The target is the Rrf2 family transcriptional regulator from Allosaccharopolyspora coralli.

Target sequence: MRISTRTDYGVRALIELARANRLLSAEQIATAQHISQPFLLTLLAELRRAGLVTSQRGKNGGWSLARPAQAITIADVIRAVDGPLINVHGSRPEDIDYGSAGHGLQLVWIALRSSLREVLEHVTITDVADGTLPPSIHSRTQDDEVWHSR

Starting binder: KSAKAQLEYNRNFKKAYEDLRKNYDFSKDPKAYRLLREFIEEVFRNRTLKGIEKAVKKLEKKAYKNLKKKYGKAFKKFGRSILKIYKDYEKS

Folding the sequences together gives this model.
Amino acid sequence: MRISTRTDYGVRALIELARANRLLSAEQIATAQHISQPFLLTLLAELRRAGLVTSQRGKNGGWSLARPAQAITIADVIRAVDGPLINVHGSRPEDIDYGSAGHGLQLVWIALRSSLREVLEHVTITDVADGTLPPSIHSRTQDDEVWHSR
Amino acid sequence: KSAKAQLEYNRNFKKAYEDLRKNYDFSKDPKAYRLLREFIEEVFRNRTLKGIEKAVKKLEKKAYKNLKKKYGKAFKKFGRSILKIYKDYEKS
Repeated sequence: MRISTRTDYGVRALIELARANRLLSAEQIATAQHISQPFLLTLLAELRRAGLVTSQRGKNGGWSLARPAQAITIADVIRAVDGPLINVHGSRPEDIDYGSAGHGLQLVWIALRSSLREVLEHVTITDVADGTLPPSIHSRTQDDEVWHSR
Repeated sequence: KSAKAQLEYNRNFKKAYEDLRKNYDFSKDPKAYRLLREFIEEVFRNRTLKGIEKAVKKLEKKAYKNLKKKYGKAFKKFGRSILKIYKDYEKS
């Protein structure tokens, strides 16, 4: 699993909207987060379709959150711009027929999705923007071992 | 609703949330944090007056039953603030 550019930039765009508490133009968001404006506009449209942002037309228009940042999770952003958290060959893990020999692999994929949900469904745009992260993030990042790259 | 109404709702929700967190470090209390998340999810799952009233009552009951005494009063105040903010939003 890789965190896509779409998800990363989508989260960063929402952080800017959360901090501003006002309408921002796509140019203002793009400048603040160092995102190309054409790519950002594509993401904003997808986030709007998912009900996470709204737009207002006109020279005093712009983009804003469609609900409080405290109610937008990282998982919400992933689903909006990338789709389901876990797919295996385009299928949900519970829908794959591995046969009896492959059932253990199916359980591994379900356990992975469960672990991803424990993090991604409980971290909000507010948590990231304010640095007030949930207990599960602190407990998962305390050991020096987890900070080592491959 | 208009962008102005939504921005005002978001601002008032943020203020209520910040007031709750001002006196309590939820990073040290997983049960309190989980209850807070469950409440917020429920508020936005069923965006009706009755649904939010039910969520507020459930929050108060669970906080008093399952958490340290200091959280019971704080969550009660927060839940009632969220209900008021929703009512004001519906009128706007």

Every structure and binding outcome here is computed, not measured.

Does the binder stick better with leucine in place of Phe13, phenylalanine in place of Tyr33 and alanine in place of Arg47? Phe13 rests on target Pro68 and Gln70, Tyr33 hydrogen-bonds to target His122 and Asp127, and Arg47 has no lasting contact.

Prediction: No, binding is far worse. No reliable pose emerges. Losing the tyrosine hydroxyl and a ring against proline could both matter.

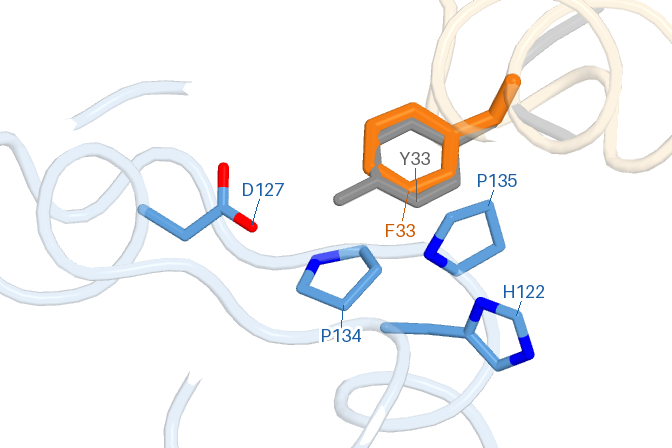
Phenylalanine (orange) in place of Tyr33 (gray), laid onto the earlier pose, with target His122, Asp127, Pro134 and Pro135 (blue). Here and below, any dashes link polar atoms that lie close in one sampled model; only those that persist from model to model count as bonds in the text.

Is affinity gained or lost with histidine in place of Tyr17 and phenylalanine in place of Ile40? Both original residues lie against target Gln70, and Ile40 also meets Ala71.

Prediction: A large loss is likely. His17 hydrogen-bonds to Gln70, but Phe40 loses Ala71, and binder Arg34 loses its salt bridge to target Glu118. The ring may fit poorly at position 40.

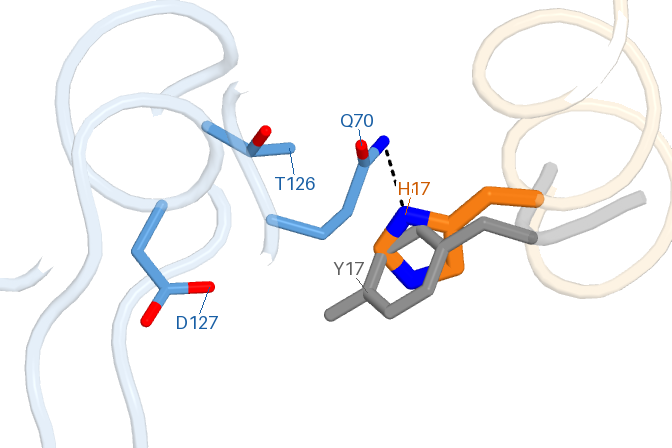
Histidine in place of Tyr17, with target Gln70, Thr126 and Asp127.

True or false: binding stays about equal with isoleucine in place of Leu7 and asparagine in place of Asp29? Leu7, in the first helix, touches target Arg22 and Ser64; Asp29, in a loop, grazes target Pro135.

Prediction: True, about equal. Ile7, similarly sized and nonpolar, keeps both contacts, and Asn29 gives up very little.

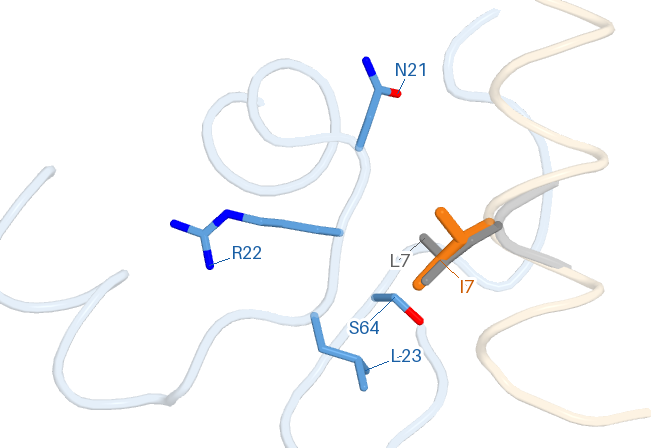
Isoleucine in place of Leu7, with target Asn21, Arg22, Leu23 and Ser64.

How does the favourability of binding respond to methionine in place of Phe13, threonine in place of Lys14 and phenylalanine in place of Tyr17? Both original rings touch target Gln70, which Lys14 only brushes.

Prediction: It goes down. The pose shifts: Met13 keeps only target Pro68, Phe17 spreads over Pro68, Gln70 and Ala71, and binder Gln6 loses its hydrogen bond to target Ala66. The original rings may help position the first helix.

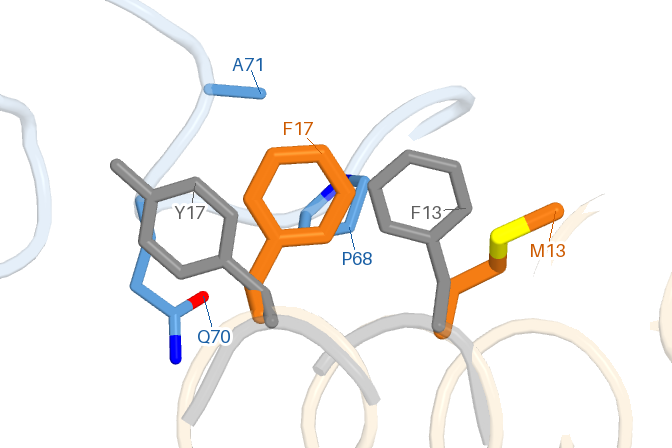
Phenylalanine in place of Tyr17 and methionine in place of Phe13, the old binder laid onto the new pose, with target Pro68, Gln70 and Ala71.

Imagine methionine in place of Leu7, which touches target Arg22 and Ser64, and tyrosine in place of Asp29, beside target Pro135. How would affinity compare?

Prediction: Lower than the parent sequence, the best design so far. Met7 adds target Leu23, Tyr29 finds no partner, and binder Arg34 loses its salt bridge. The contacts do not clearly explain the decline.

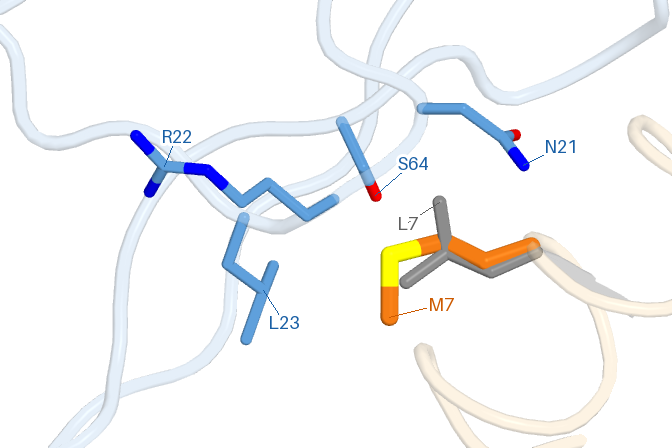
Methionine in place of Leu7, with target Asn21, Arg22, Leu23 and Ser64.

Is binding compromised by histidine in place of Phe13, isoleucine in place of Arg37 and methionine in place of Phe44? Both phenylalanines press on target Pro68, Phe44 also on Arg67 and Ala71, and Arg37 hydrogen-bonds to the target's Gln70 backbone.

Prediction: Yes, severely. No dependable pose is found. Isoleucine's side chain cannot donate that bond, and the other replacements probably weaken the packing around Pro68.

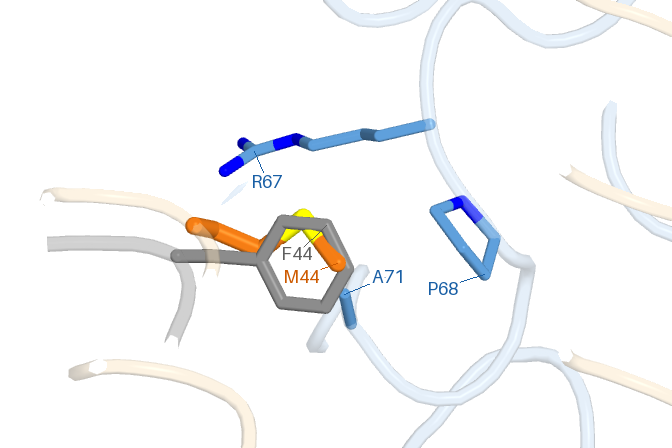
Methionine in place of Phe44, with target Arg67, Pro68 and Ala71.

Do leucine in place of Tyr17 and methionine in place of Arg37 improve binding? The original residues reach target Gln70 from different helices.

Prediction: No, they make it much worse. The binder finds no convincing position. Both new side chains are nonpolar, which may suit this polar site badly.

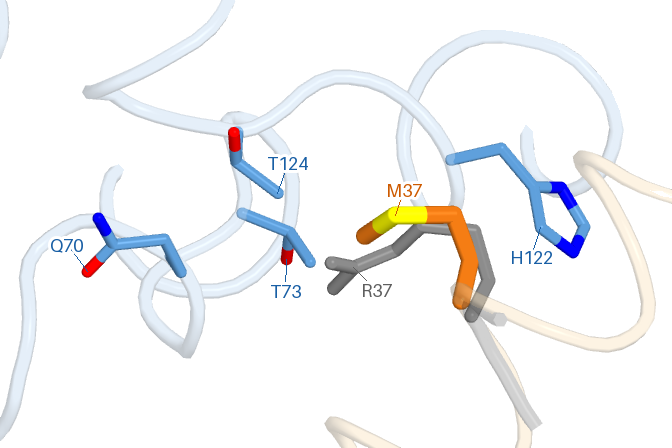
Methionine in place of Arg37, with target Gln70, Thr73, His122 and Thr124.

Would affinity rise or fall with isoleucine in place of Ala3, serine in place of Asp29 and arginine in place of Glu41? Ala3 touches target Gln56, while Asp29 skims target Pro135 and Glu41 skims Glu121 and His122.

Prediction: It likely rises, and this becomes the parent sequence. Ile3 adds target Leu23 and Thr54, Ser29 makes no lasting contact, and Arg41 stays marginal. Extra nonpolar packing is a plausible cause, though removing negative charge near Glu121 could help too.

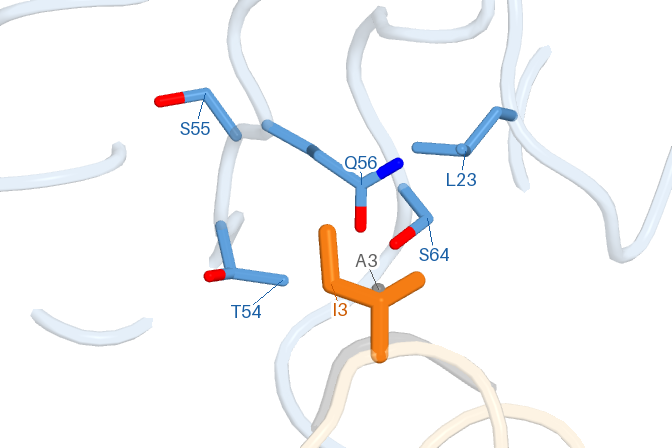
Isoleucine in place of Ala3, with target Leu23, Thr54, Ser55, Gln56 and Ser64.

Tryptophan in place of Phe13, valine in place of Leu20 and lysine in place of Tyr71 leave binding about equal: true or false? Only Phe13 has steady contacts, with target Pro68 and Gln70.

Prediction: False; the variant binds worse. Trp13 keeps both contacts, but binder Asn10 slips off target Arg67 and Pro68. The replacements away from the interface might also disturb the binder's fold.

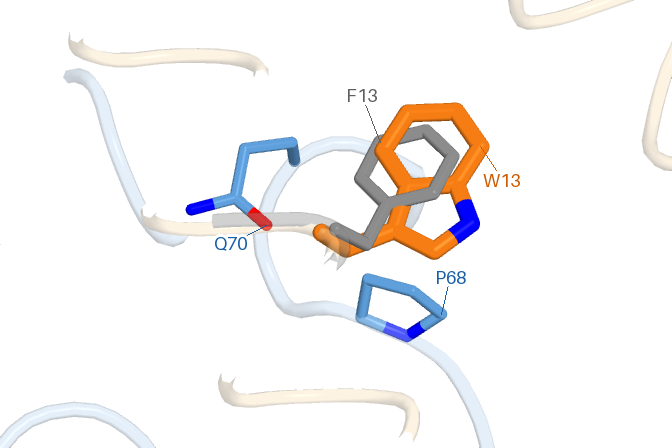
Tryptophan in place of Phe13, with target Pro68 and Gln70.

How favourable is binding with glutamine in place of Tyr33, tryptophan in place of Ile40 and histidine in place of Arg41? Along the second helix, Tyr33 engages target His122 and Pro134, Ile40 meets target Ala71, and Arg41 barely reaches the target.

Prediction: Much less favourable. Gln33 touches only target Pro135, Trp40 trades Ala71 for Gln70, and binder Arg37 loses its bond to the Gln70 backbone. Tryptophan may crowd this helix while glutamine fails to anchor it.

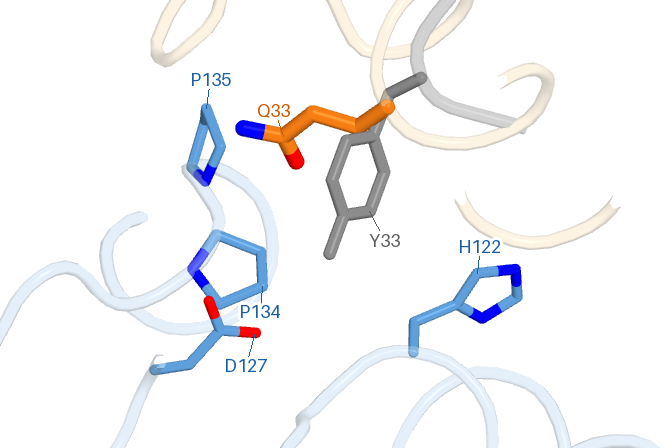
Glutamine in place of Tyr33, with target His122, Asp127, Pro134 and Pro135.

Picture the parent sequence with alanine in place of Arg11 and glutamate in place of Pro30. Arg11 grazes target Asn21, and Pro30 now has no steady partner. Where would affinity stand?

Prediction: Higher, and both replacements are carried forward. Glu30 hydrogen-bonds to target Ser136, including its backbone, which proline's side chain cannot do. Binder Arg34 also regains its salt bridge to target Glu118. Ala11 remains peripheral, so Glu30 seems the likelier contributor.

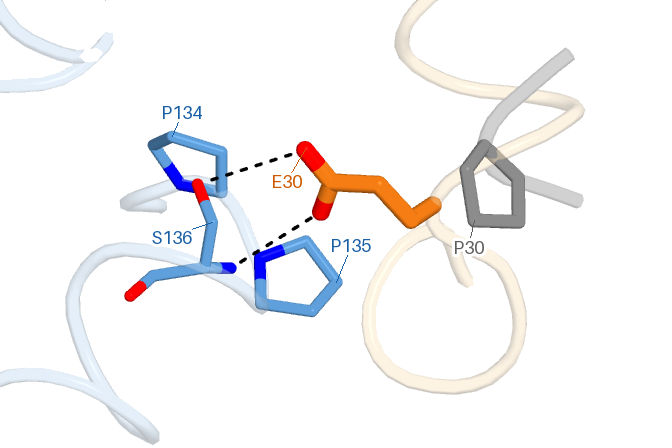
Glutamate in place of Pro30, with target Pro134, Pro135 and Ser136.

Does binding suffer with alanine in place of Tyr9, tryptophan in place of Phe13 and valine in place of Leu20? Both original rings lean on target Pro68; Leu20 lies outside the interface.

Prediction: No, it is essentially intact, and the parent sequence stays. Ala9 lets go of Pro68 while Trp13 holds on. Perhaps the smaller neighbour makes room for tryptophan, though the earlier tryptophan trial also differed elsewhere.

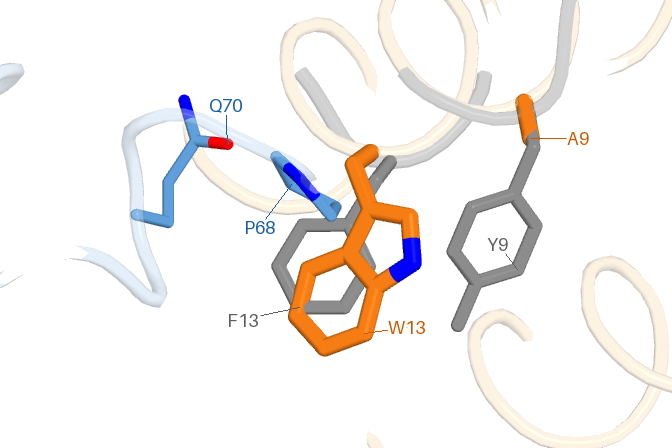
Tryptophan in place of Phe13 and alanine in place of Tyr9, with target Pro68 and Gln70.

Will the binder hold tighter with tyrosine in place of Ile3 and arginine in place of Tyr9? Ile3 covers target Leu23, Thr54, Ser55 and Gln56, and Tyr9 touches target Pro68.

Prediction: No, binding is worse. Tyr3 keeps only Leu23 and Gln56. Arg9 bonds to the target's Ala66 backbone, but binder Gln6 loses its own bond there. A flat ring may fit position 3 less well than a branched chain.

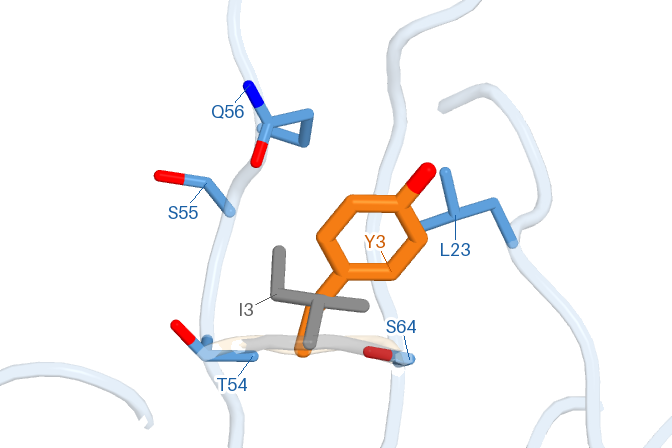
Tyrosine in place of Ile3, with target Leu23, Thr54, Ser55, Gln56 and Ser64.

Should we expect a gain or a loss from glutamate in place of Ala11 and leucine in place of both Arg41 and Arg47? These binder residues sit near target Asn21, Glu121 and Arg67, respectively.

Prediction: A likely loss. Glu11 hydrogen-bonds to Asn21, neither leucine makes steady contact, and the like-charge pairing with Arg67 disappears. These seemingly helpful changes leave the result unexplained.

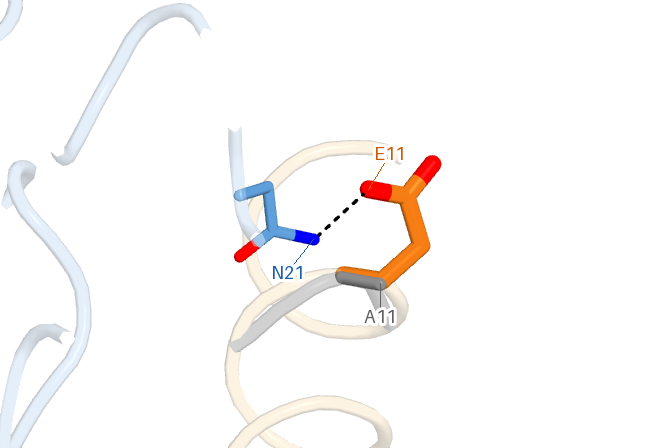
Glutamate in place of Ala11, with target Asn21.

Is it true that binding is unchanged with asparagine in place of Tyr9, which lies on target Pro68, and tyrosine in place of Ile40, which lies on target Gln70 and Ala71?

Prediction: False; it is far worse. Tyr40 keeps both contacts, but Asn9 hardly reaches Pro68, and binder Asn10 loses its packing. Since an earlier variant tolerates losing Tyr9, suspicion falls on the bulk at position 40.

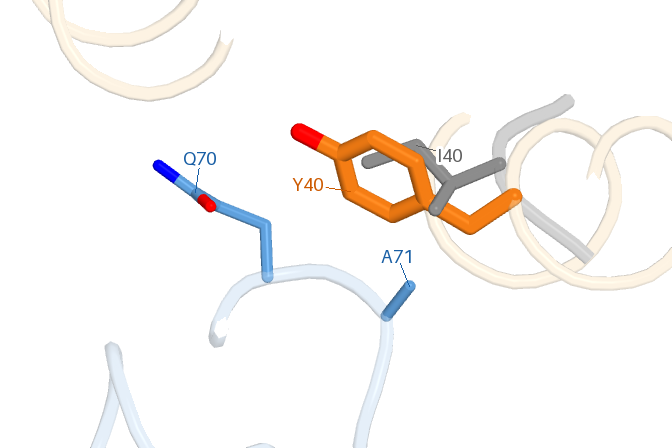
Tyrosine in place of Ile40, with target Gln70 and Ala71.

What happens to the favourability of binding with lysine in place of Arg21, which touches target Thr132, and glutamate in place of Ser27, which brushes target Pro135?

Prediction: It is about the same, so neither is kept. Lys21 forms a salt bridge with target Asp130, and Glu27 hydrogen-bonds to target Leu133 and His138. Such polar contacts may only repay the cost of displacing water.

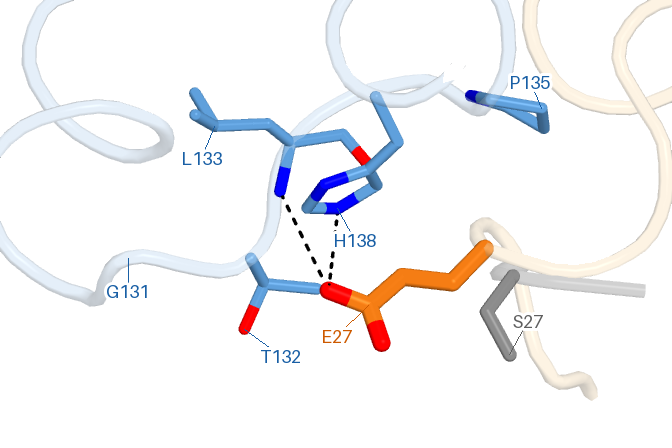
Glutamate in place of Ser27, with target Gly131, Thr132, Leu133, Pro135 and His138.

The best design overall carries Ile3, Ala11, Ser29, Glu30 and Arg41, and is predicted to bind better than the start: KSIKAQLEYNANFKKAYEDLRKNYDFSKSEKAYRLLREFIREVFRNRTLKGIEKAVKKLEKKAYKNLKKKYGKAFKKFGRSILKIYKDYEKS

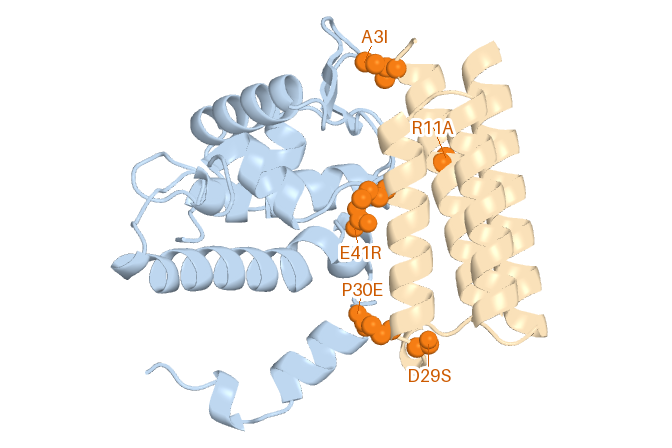
The final complex, with the target pale blue, the binder pale orange and the changed side chains as orange spheres.

So what does this target want? No trial isolates one replacement, so each preference is an inference. The predictions favour aromatic rings at binder positions 13, 17 and 44 around target Arg67 to Ala71, with compact Ile40 beside them. They favour keeping Tyr33 to hydrogen-bond with target His122 and Asp127, and Arg37 for the target's Gln70 backbone. At the ends of the interface, they favour a branched nonpolar residue at position 3, against target Leu23 and Thr54, and glutamate at position 30, facing target Ser136. They weigh against rings at position 40, nonpolar replacements for Arg37, and giving up Tyr17 or Tyr33.